# Mutating a minibinder against an Actinomycetes DUF1795 domain-containing protein

The target was a DUF1795 domain-containing protein from Actinomycetes.

Target sequence: MTDPNVPETPWRQVEKPEYGYSVWVPSHWAERPPNLKNSPWETARFAEPDDRRHSVIVFRNPVFRSQTPLEHAESIRESLTSAGFAEFELTETTVASRPGARIDCVRRDAGRVWAVREYLVHTGEAVLCLGLGSAAPDEDDALFDELAARWEVTAA

Starting binder sequence: MTLKELFTYPEAQEERAFFLKYKPKYLKMLNDLIEKIEAEKDGEEIEDLTEQFFSTAKSFKSFTKDFVRVLKKLKKKYEAQ

Structure prediction before any mutation:
């Protein structure tokens, strides 16, 4: 139940038809170019302009096996483990109106936490991944739920 | 069991086909980055392209390791029959 004296957060749609998806983000968030130094499969980044608390990164990986999204998530767990992430939970889920998988994990360094929630879905030509990151995971579950609920996949 | 023998099994043939389908795409990405680096004159841009090359090469390394892992799993499976 919302407080009637607090305005709702406005959302804006960012369409990526060349990659077969669209995202909705809070209107004040800025889009950043993909960071190909992190991954060749990044397509876009979104974050607050002056705050490093949140990260949204969408990946499109055209290199995928004939496997379930959950099986693909297991391979991603191995890669994230090598990057220092731990405390994994992998679940089957529905996202963008199709079968998918969800990965939850954290990276801890010197008392700081970086929590990651990733959603994966398959299309006919690629795996799409919505990567959500937060330095304050206890406060951001509802935000991540809203980001995931608004993610649209338009590729077949 | 040798790879020649392993590749008589349909499941292994499919894994080989998947690897051969995507290997050229990775090689093209890496070659294109090398060409961009060779053509670039700005030192900061060269450093950025170099890190993109390393990221792409890391992805290709993982792709190849996954192929080997799956082949070893299949080899075990068929040797147990």
């Amino acid at each position: 139940m919302t407080d009637p004296n607090v305005p709702e957060t406005p959302w804006r749609q960012v369409e990526k038809p060349e990659y077969g998806y669209s995202v909705w983000v809070p209107s004040h968030w800025a889009e950043r170019p993909p960071n190909l130094k992190n991954s060749p499969w990044e397509t876009a980044r979104f974050a607050e302009p002056d705050d490093r608390r949140h990260s949204v990164i969408v990946f499109r990986n055209p290199v995928f096996r004939s496997q379930t999204p959950l099986e693909h998530a297991e391979s991603i767990r191995e890669s994230l483990t090598s990057a220092g992430f731990a405390e994994f939970e992998l679940t089957e889920t529905t996202v963008a109106s199709r079968p998918g998988a969800r990965i939850d994990c954290v990276r801890r360094d010197a008392g700081r936490v970086w929590a990651v929630r990733e959603y994966l879905v398959h299309t006919g030509e690629a795996v799409l991944c919505l990567g959500l990151g937060s330095a304050a995971p206890d406060e951001d579950d509802a935000l991540f739920d809203e980001l995931a609920a608004r993610w649209e996949v338009t590729a077949a | 069991m040798t790879l020649k023998e392993l590749f008589t099994y349909p499941e292994a043939q499919e894994e080989r086909a998947f690897f051969l389908k995507y290997k050229p795409k990775y090689l093209k990405m890496l070659n294109d980055l090398i060409e961009k680096i060779e053509a670039e004159k700005d030192g900061e841009e060269i450093e950025d392209l170099t890190e993109q090359f390393f990221s792409t090469a890391k992805s290709f390394k993982s792709f190849t390791k996954d192929f080997v892992r799956v082949l070893k799993k299949l080899k075990k499976k068929y040797e147990a029959q």

All structures and binding outcomes here were computed predictions, not experimental measurements.

## Thr56Phe

Thr56, on binder helix 3, only grazed the target's Pro40. With phenylalanine there, the predicted hold on the target was looser. The variant had no reliable pose to inspect, but a large ring may have been too bulky beside the proline. Threonine stayed.

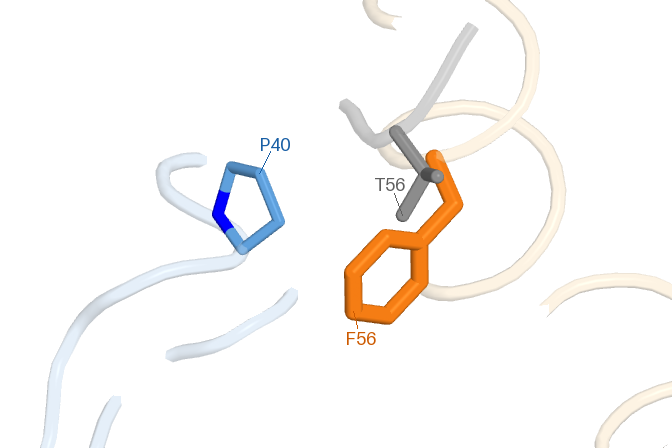
Thr56Phe beside target Pro40, with the old side chain gray, the new one orange and target residues blue. These views use one predicted model apiece and draw its polar contacts as dashes; the text counts only contacts that most of the models share.

## Tyr26Glu

Tyr26, on binder helix 2, rested against the target's Trp41 and Val63. Put simply, Tyr26Glu was predicted to make the binder stick less tightly, and it was dropped. No dependable pose emerged. A short, charged side chain was probably a poor substitute for an aromatic ring against these nonpolar residues.

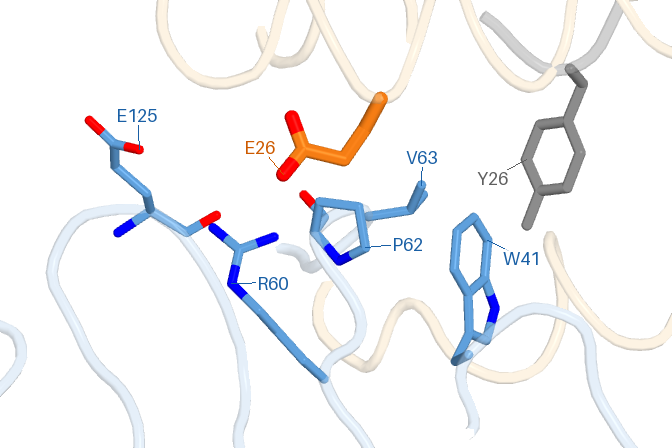
Tyr26Glu overlaid on the earlier pose, near target Trp41, Pro62 and Val63.

## Met29Gln

Met29, also on binder helix 2, lay against target Pro40 and Trp41. The verdict on Met29Gln was reduced predicted binding, so methionine remained. The variant's placement was uncertain. Glutamine is similar in length but polar, which suggested that this patch needed a hydrophobic partner.

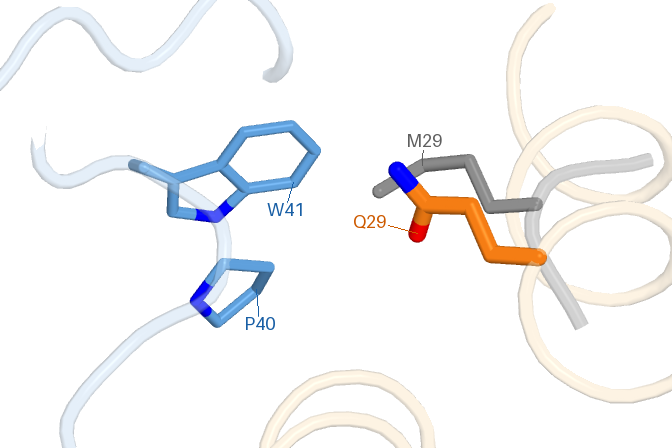
Met29Gln beside target Pro40 and Trp41.

## Glu15Asp + Phe67Asp

Binder Glu15, on helix 2, formed a salt bridge with target Arg65, which Phe67 on helix 3 only brushed. Changing both to aspartate loosened the modelled hold, and neither was kept. There was no trustworthy pose. Shortening the acid, replacing a hydrophobic ring with a charge, or both could have been responsible.

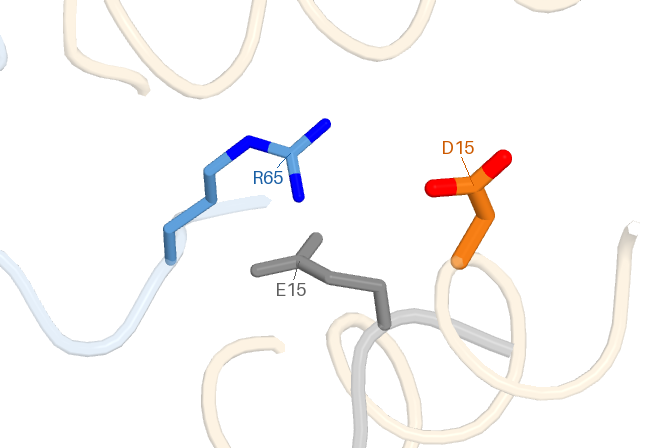
Glu15Asp overlaid on the earlier pose, with target Arg65.

## Glu51Gly + Gln52His

On binder helix 3, Glu51 touched target Lys37 and Gln52 touched target Leu36. The double mutant was predicted to stick less tightly and was discarded. Its contacts could not be assigned reliably. Glycine removes a side chain and tends to destabilize helices, but histidine might also have fitted poorly.

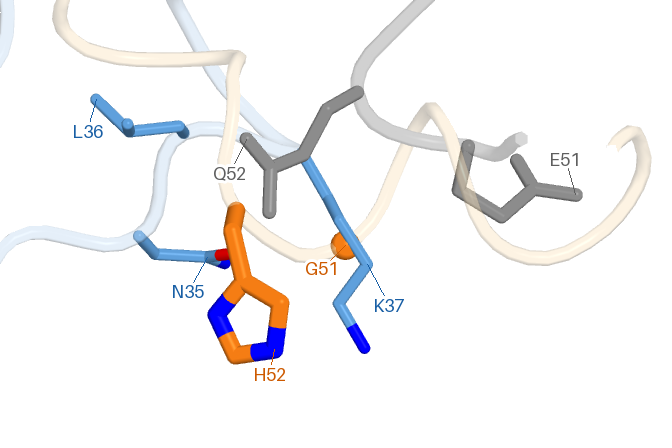
Glu51Gly + Gln52His overlaid on the earlier pose, with target Asn35, Leu36 and Lys37.

## Ser59Glu

Ser59, on binder helix 3, sat against target Pro40. The verdict on Ser59Glu was improved predicted binding, making this the best design so far. Glu59 still touched Pro40, while binder Ser55 lost its hydrogen bond to the backbone of target Asn38. These contacts did not explain the gain, though glutamate's greater preference for helices may have helped.

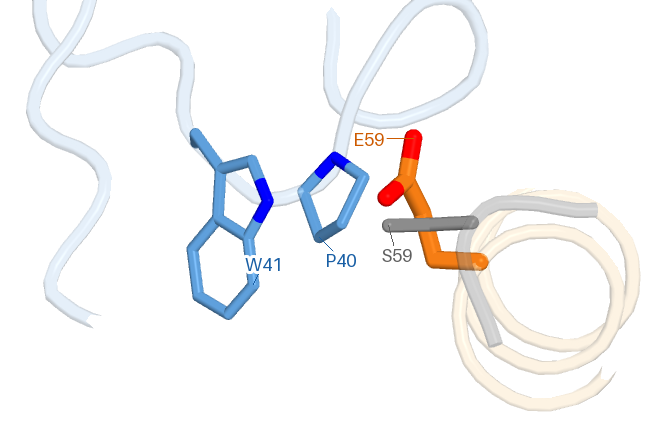
Ser59Glu beside target Pro40 and Trp41.

## Glu15Ile

This mutation replaced binder Glu15, the salt-bridge partner of target Arg65, in the design carrying Glu59. The computed hold became far looser, so the acid stayed. No convincing pose was found. Isoleucine can neither pair with a charge nor hydrogen bond through its side chain, a plausible handicap beside arginine.

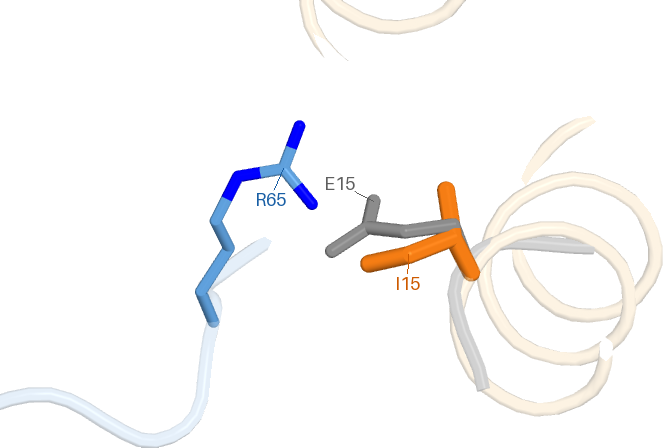
Glu15Ile overlaid on the earlier pose, with target Arg65.

## Phe63Ala

Phe63, on binder helix 3, leaned on target Val63. Put simply, alanine made the binder stick less tightly in the prediction, and it was not adopted. The binding geometry was uncertain, but trimming the ring to a methyl group probably removed useful hydrophobic packing.

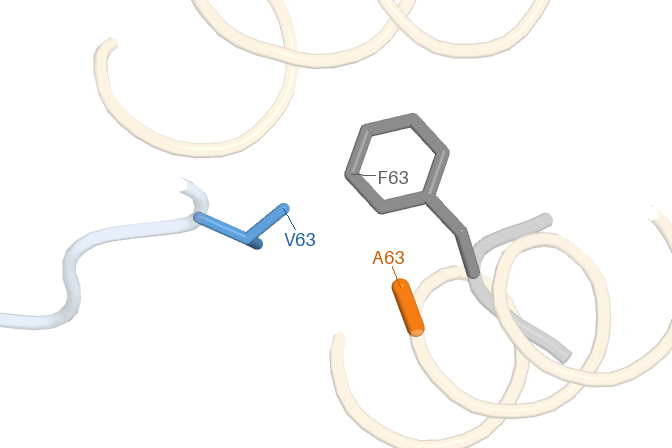
Phe63Ala beside target Val63.

## Phe18His

Phe18, on binder helix 2, lay along the target loop at Val63, Phe64 and Arg65. The verdict on Phe18His was greatly improved predicted binding, and it joined Ser59Glu in the best design so far.

His18 touched target Val63, Phe64 and Glu125, and hydrogen bonded to Glu125 and the Val63 backbone. The pose also shifted. Binder Glu15 traded its salt bridge for packing against target Phe64 and Arg65 and a hydrogen bond to the Arg65 backbone. Binder Tyr22 lost its hydrogen bond to the target's Pro62 backbone and its contact with Val63. The gain may therefore have come from the overall reseating more than from histidine's own bonds.

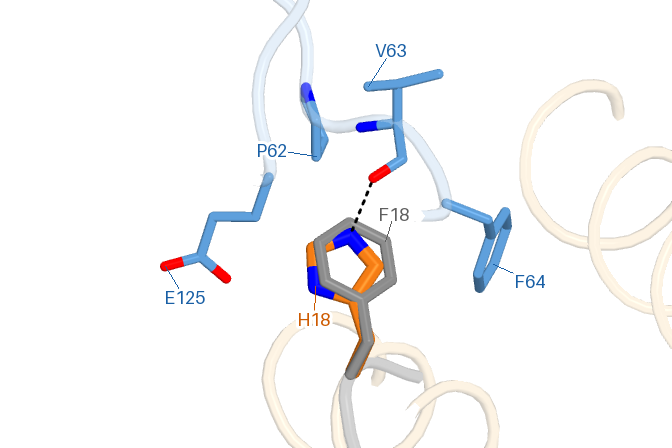
Phe18His with the old binder overlaid on the new pose, near target Pro62, Val63, Phe64 and Glu125.

## Tyr22Met + Pro24Asp

On binder helix 2, Tyr22 touched target Pro62, while Pro24 had no consistent contact with the target. Together, the mutations tightened the predicted hold, and both were carried forward.

Met22 reached target Trp41 as well as Pro62, and binder Lys25 also settled against Trp41. Flexible methionine may have fitted these rings better, and removing a proline may have steadied the helix. Neither mutation was tried alone, so the credit could not be divided.

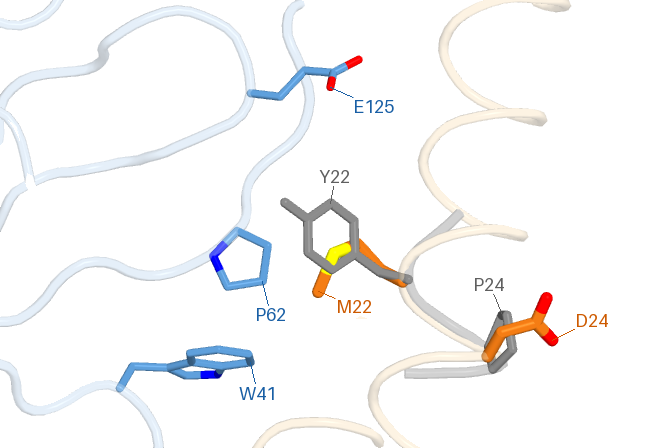
Tyr22Met + Pro24Asp with target Trp41, Pro62 and Glu125.

## Phe19Arg

In the best design so far, Phe19 on binder helix 2 met target Phe64. With arginine there, the binder was predicted to stick far less tightly, so phenylalanine was retained. The variant could not be placed with confidence. It likely suffered from putting a charge where aromatic rings had packed together.

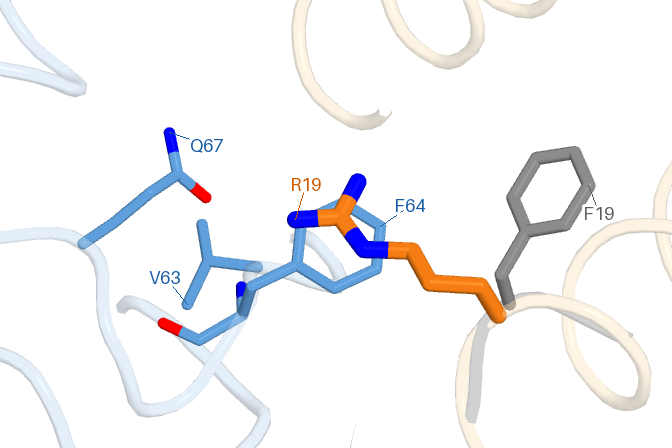
Phe19Arg overlaid on the earlier pose, with target Val63, Phe64 and Gln67.

## Thr56Ser

Binder Thr56 by now packed against target Pro40. The verdict on Thr56Ser was sharply reduced predicted binding, and it was rejected. No reliable pose resulted. Serine lacks threonine's methyl group, and since phenylalanine had also fared worse, the position seemed to need a compact side chain with some nonpolar surface.

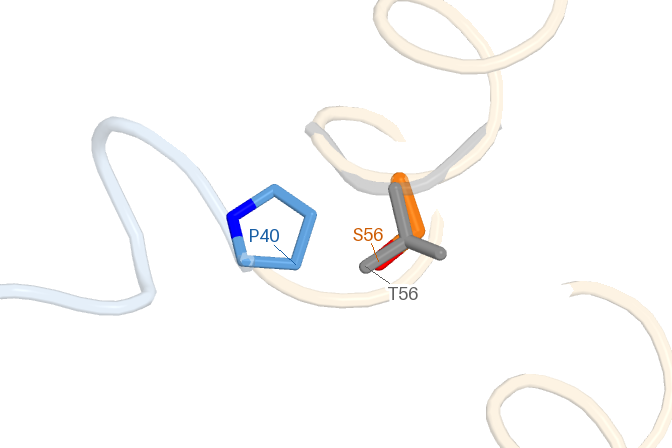
Thr56Ser overlaid on the earlier pose, with target Pro40.

## Phe63Leu

Binder Phe63 now rested on target Pro62 and Phe64. Changing it to leucine loosened the modelled hold, so the ring stayed. Leu63 touched the same residues, leaving no lost partner to explain the result. Taken with the alanine variant, this suggested that a broad aromatic face covered the patch better than smaller aliphatic groups.

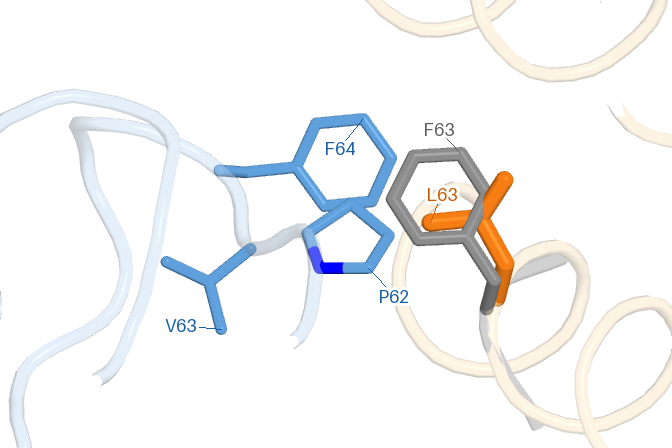
Phe63Leu beside target Pro62, Val63 and Phe64.

## His18Lys + Leu74Gln

Binder His18 hydrogen bonded to target Glu125 and the Val63 backbone, and packed against Phe64 and Glu125. Leu74, on binder helix 3, just skimmed target Ser66. Put simply, the pair made the binder stick far less tightly in the prediction, and it was dropped. The pose was unresolved. Lysine may have fitted poorly where a flat ring had been, although Leu74Gln could have contributed.

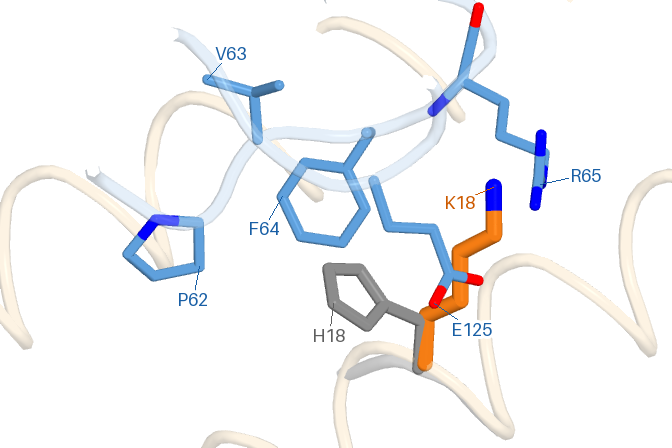
His18Lys overlaid on the earlier pose, near target Val63, Phe64 and Glu125.

## Glu51Arg

Glu51, on binder helix 3, lay against target Lys37. The verdict on Glu51Arg was essentially unchanged predicted binding, and glutamate was kept. Arg51 touched the same lysine despite the charge reversal, so this contact probably depended more on the side chain's hydrocarbon stem than on its tip.

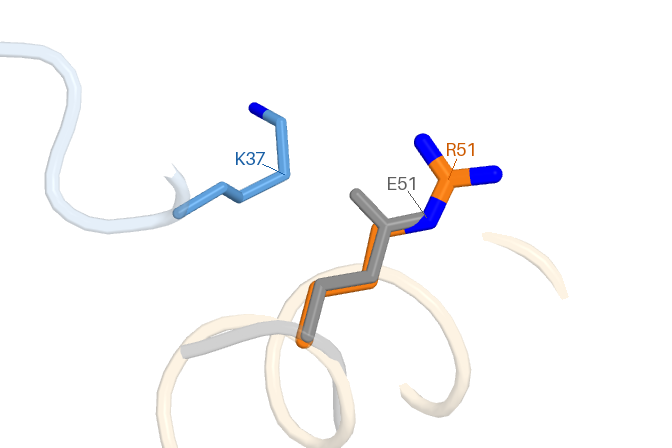
Glu51Arg beside target Lys37.

## Phe67Leu

Phe67, on binder helix 3, now contacted target Phe64. With leucine, the predicted hold was neither appreciably tighter nor looser, and the best design so far stood. Leu67 kept the Phe64 contact, and binder Val70 gained one with target Gln67. A smaller hydrophobic residue apparently sufficed here, unlike at binder position 63.

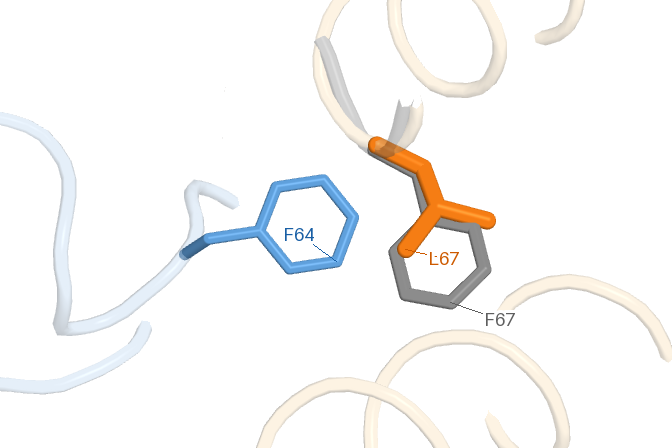
Phe67Leu beside target Phe64.

## His18Phe

This mutation restored the original residue in place of binder His18, which touched target Phe64 and hydrogen bonded to Glu125 and the Val63 backbone. The variant was predicted to stick about as tightly as before, so histidine stayed.

Phe18 packed against target Pro62, Val63, Phe64 and Glu125 without those hydrogen bonds. Binder Val70 gained contact with target Gln67, while binder Glu15 stopped packing against target Arg65. Histidine's bonds thus seemed dispensable once Met22 and Asp24 were present, a reminder that a mutation's value can depend on its background.

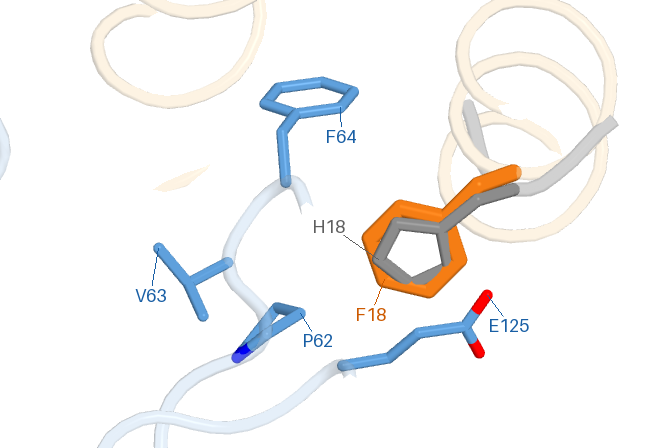
His18Phe beside target Pro62, Val63, Phe64 and Glu125.

## The final design and what the predictions favored

The best design overall carried Phe18His + Tyr22Met + Pro24Asp + Ser59Glu. It had a confidently modelled interface and was predicted to bind far better than the starting binder.

Final binder sequence: MTLKELFTYPEAQEERAHFLKMKDKYLKMLNDLIEKIEAEKDGEEIEDLTEQFFSTAKEFKSFTKDFVRVLKKLKKKYEAQ

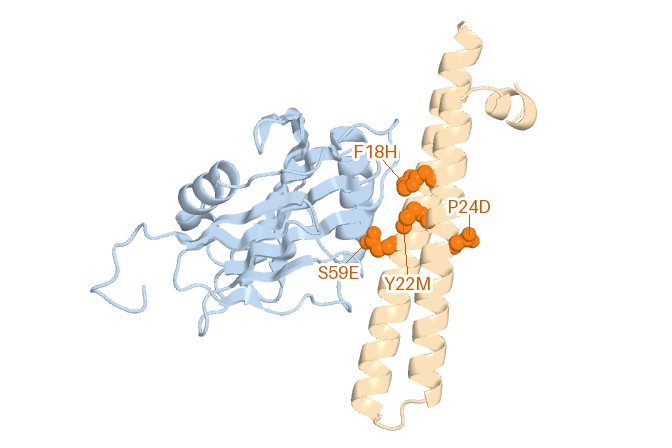
The final complex, with the target pale blue, the binder pale orange and the side chains that differ from the start as orange spheres.

The predictions favored hydrophobic cover for two target loops. Around target Pro40 and Trp41, that meant binder Met22, aromatic Tyr26, nonpolar Met29 and compact Thr56. Binder Glu59 packed there too, and in the final model it hydrogen bonded to target Asn61. Along target Pro62 to Phe64, the preference was for phenylalanine at binder positions 19 and 63, histidine or phenylalanine at 18, and phenylalanine or leucine at 67.

Polar contacts surrounded this core. Glutamate was favored at binder position 15, where it ended up hydrogen bonding to target Ser66 and the Arg65 backbone. Binder Asp48, Arg69 and Lys73 formed salt bridges with target Lys37, Glu78 and Glu71, respectively, though their importance was untested. Binder position 51 accepted either charge.

The predictions argued against glutamate at binder position 26, glutamine at 29, arginine at 19, isoleucine at 15, a smaller side chain at 63, and either trimming or greatly enlarging Thr56.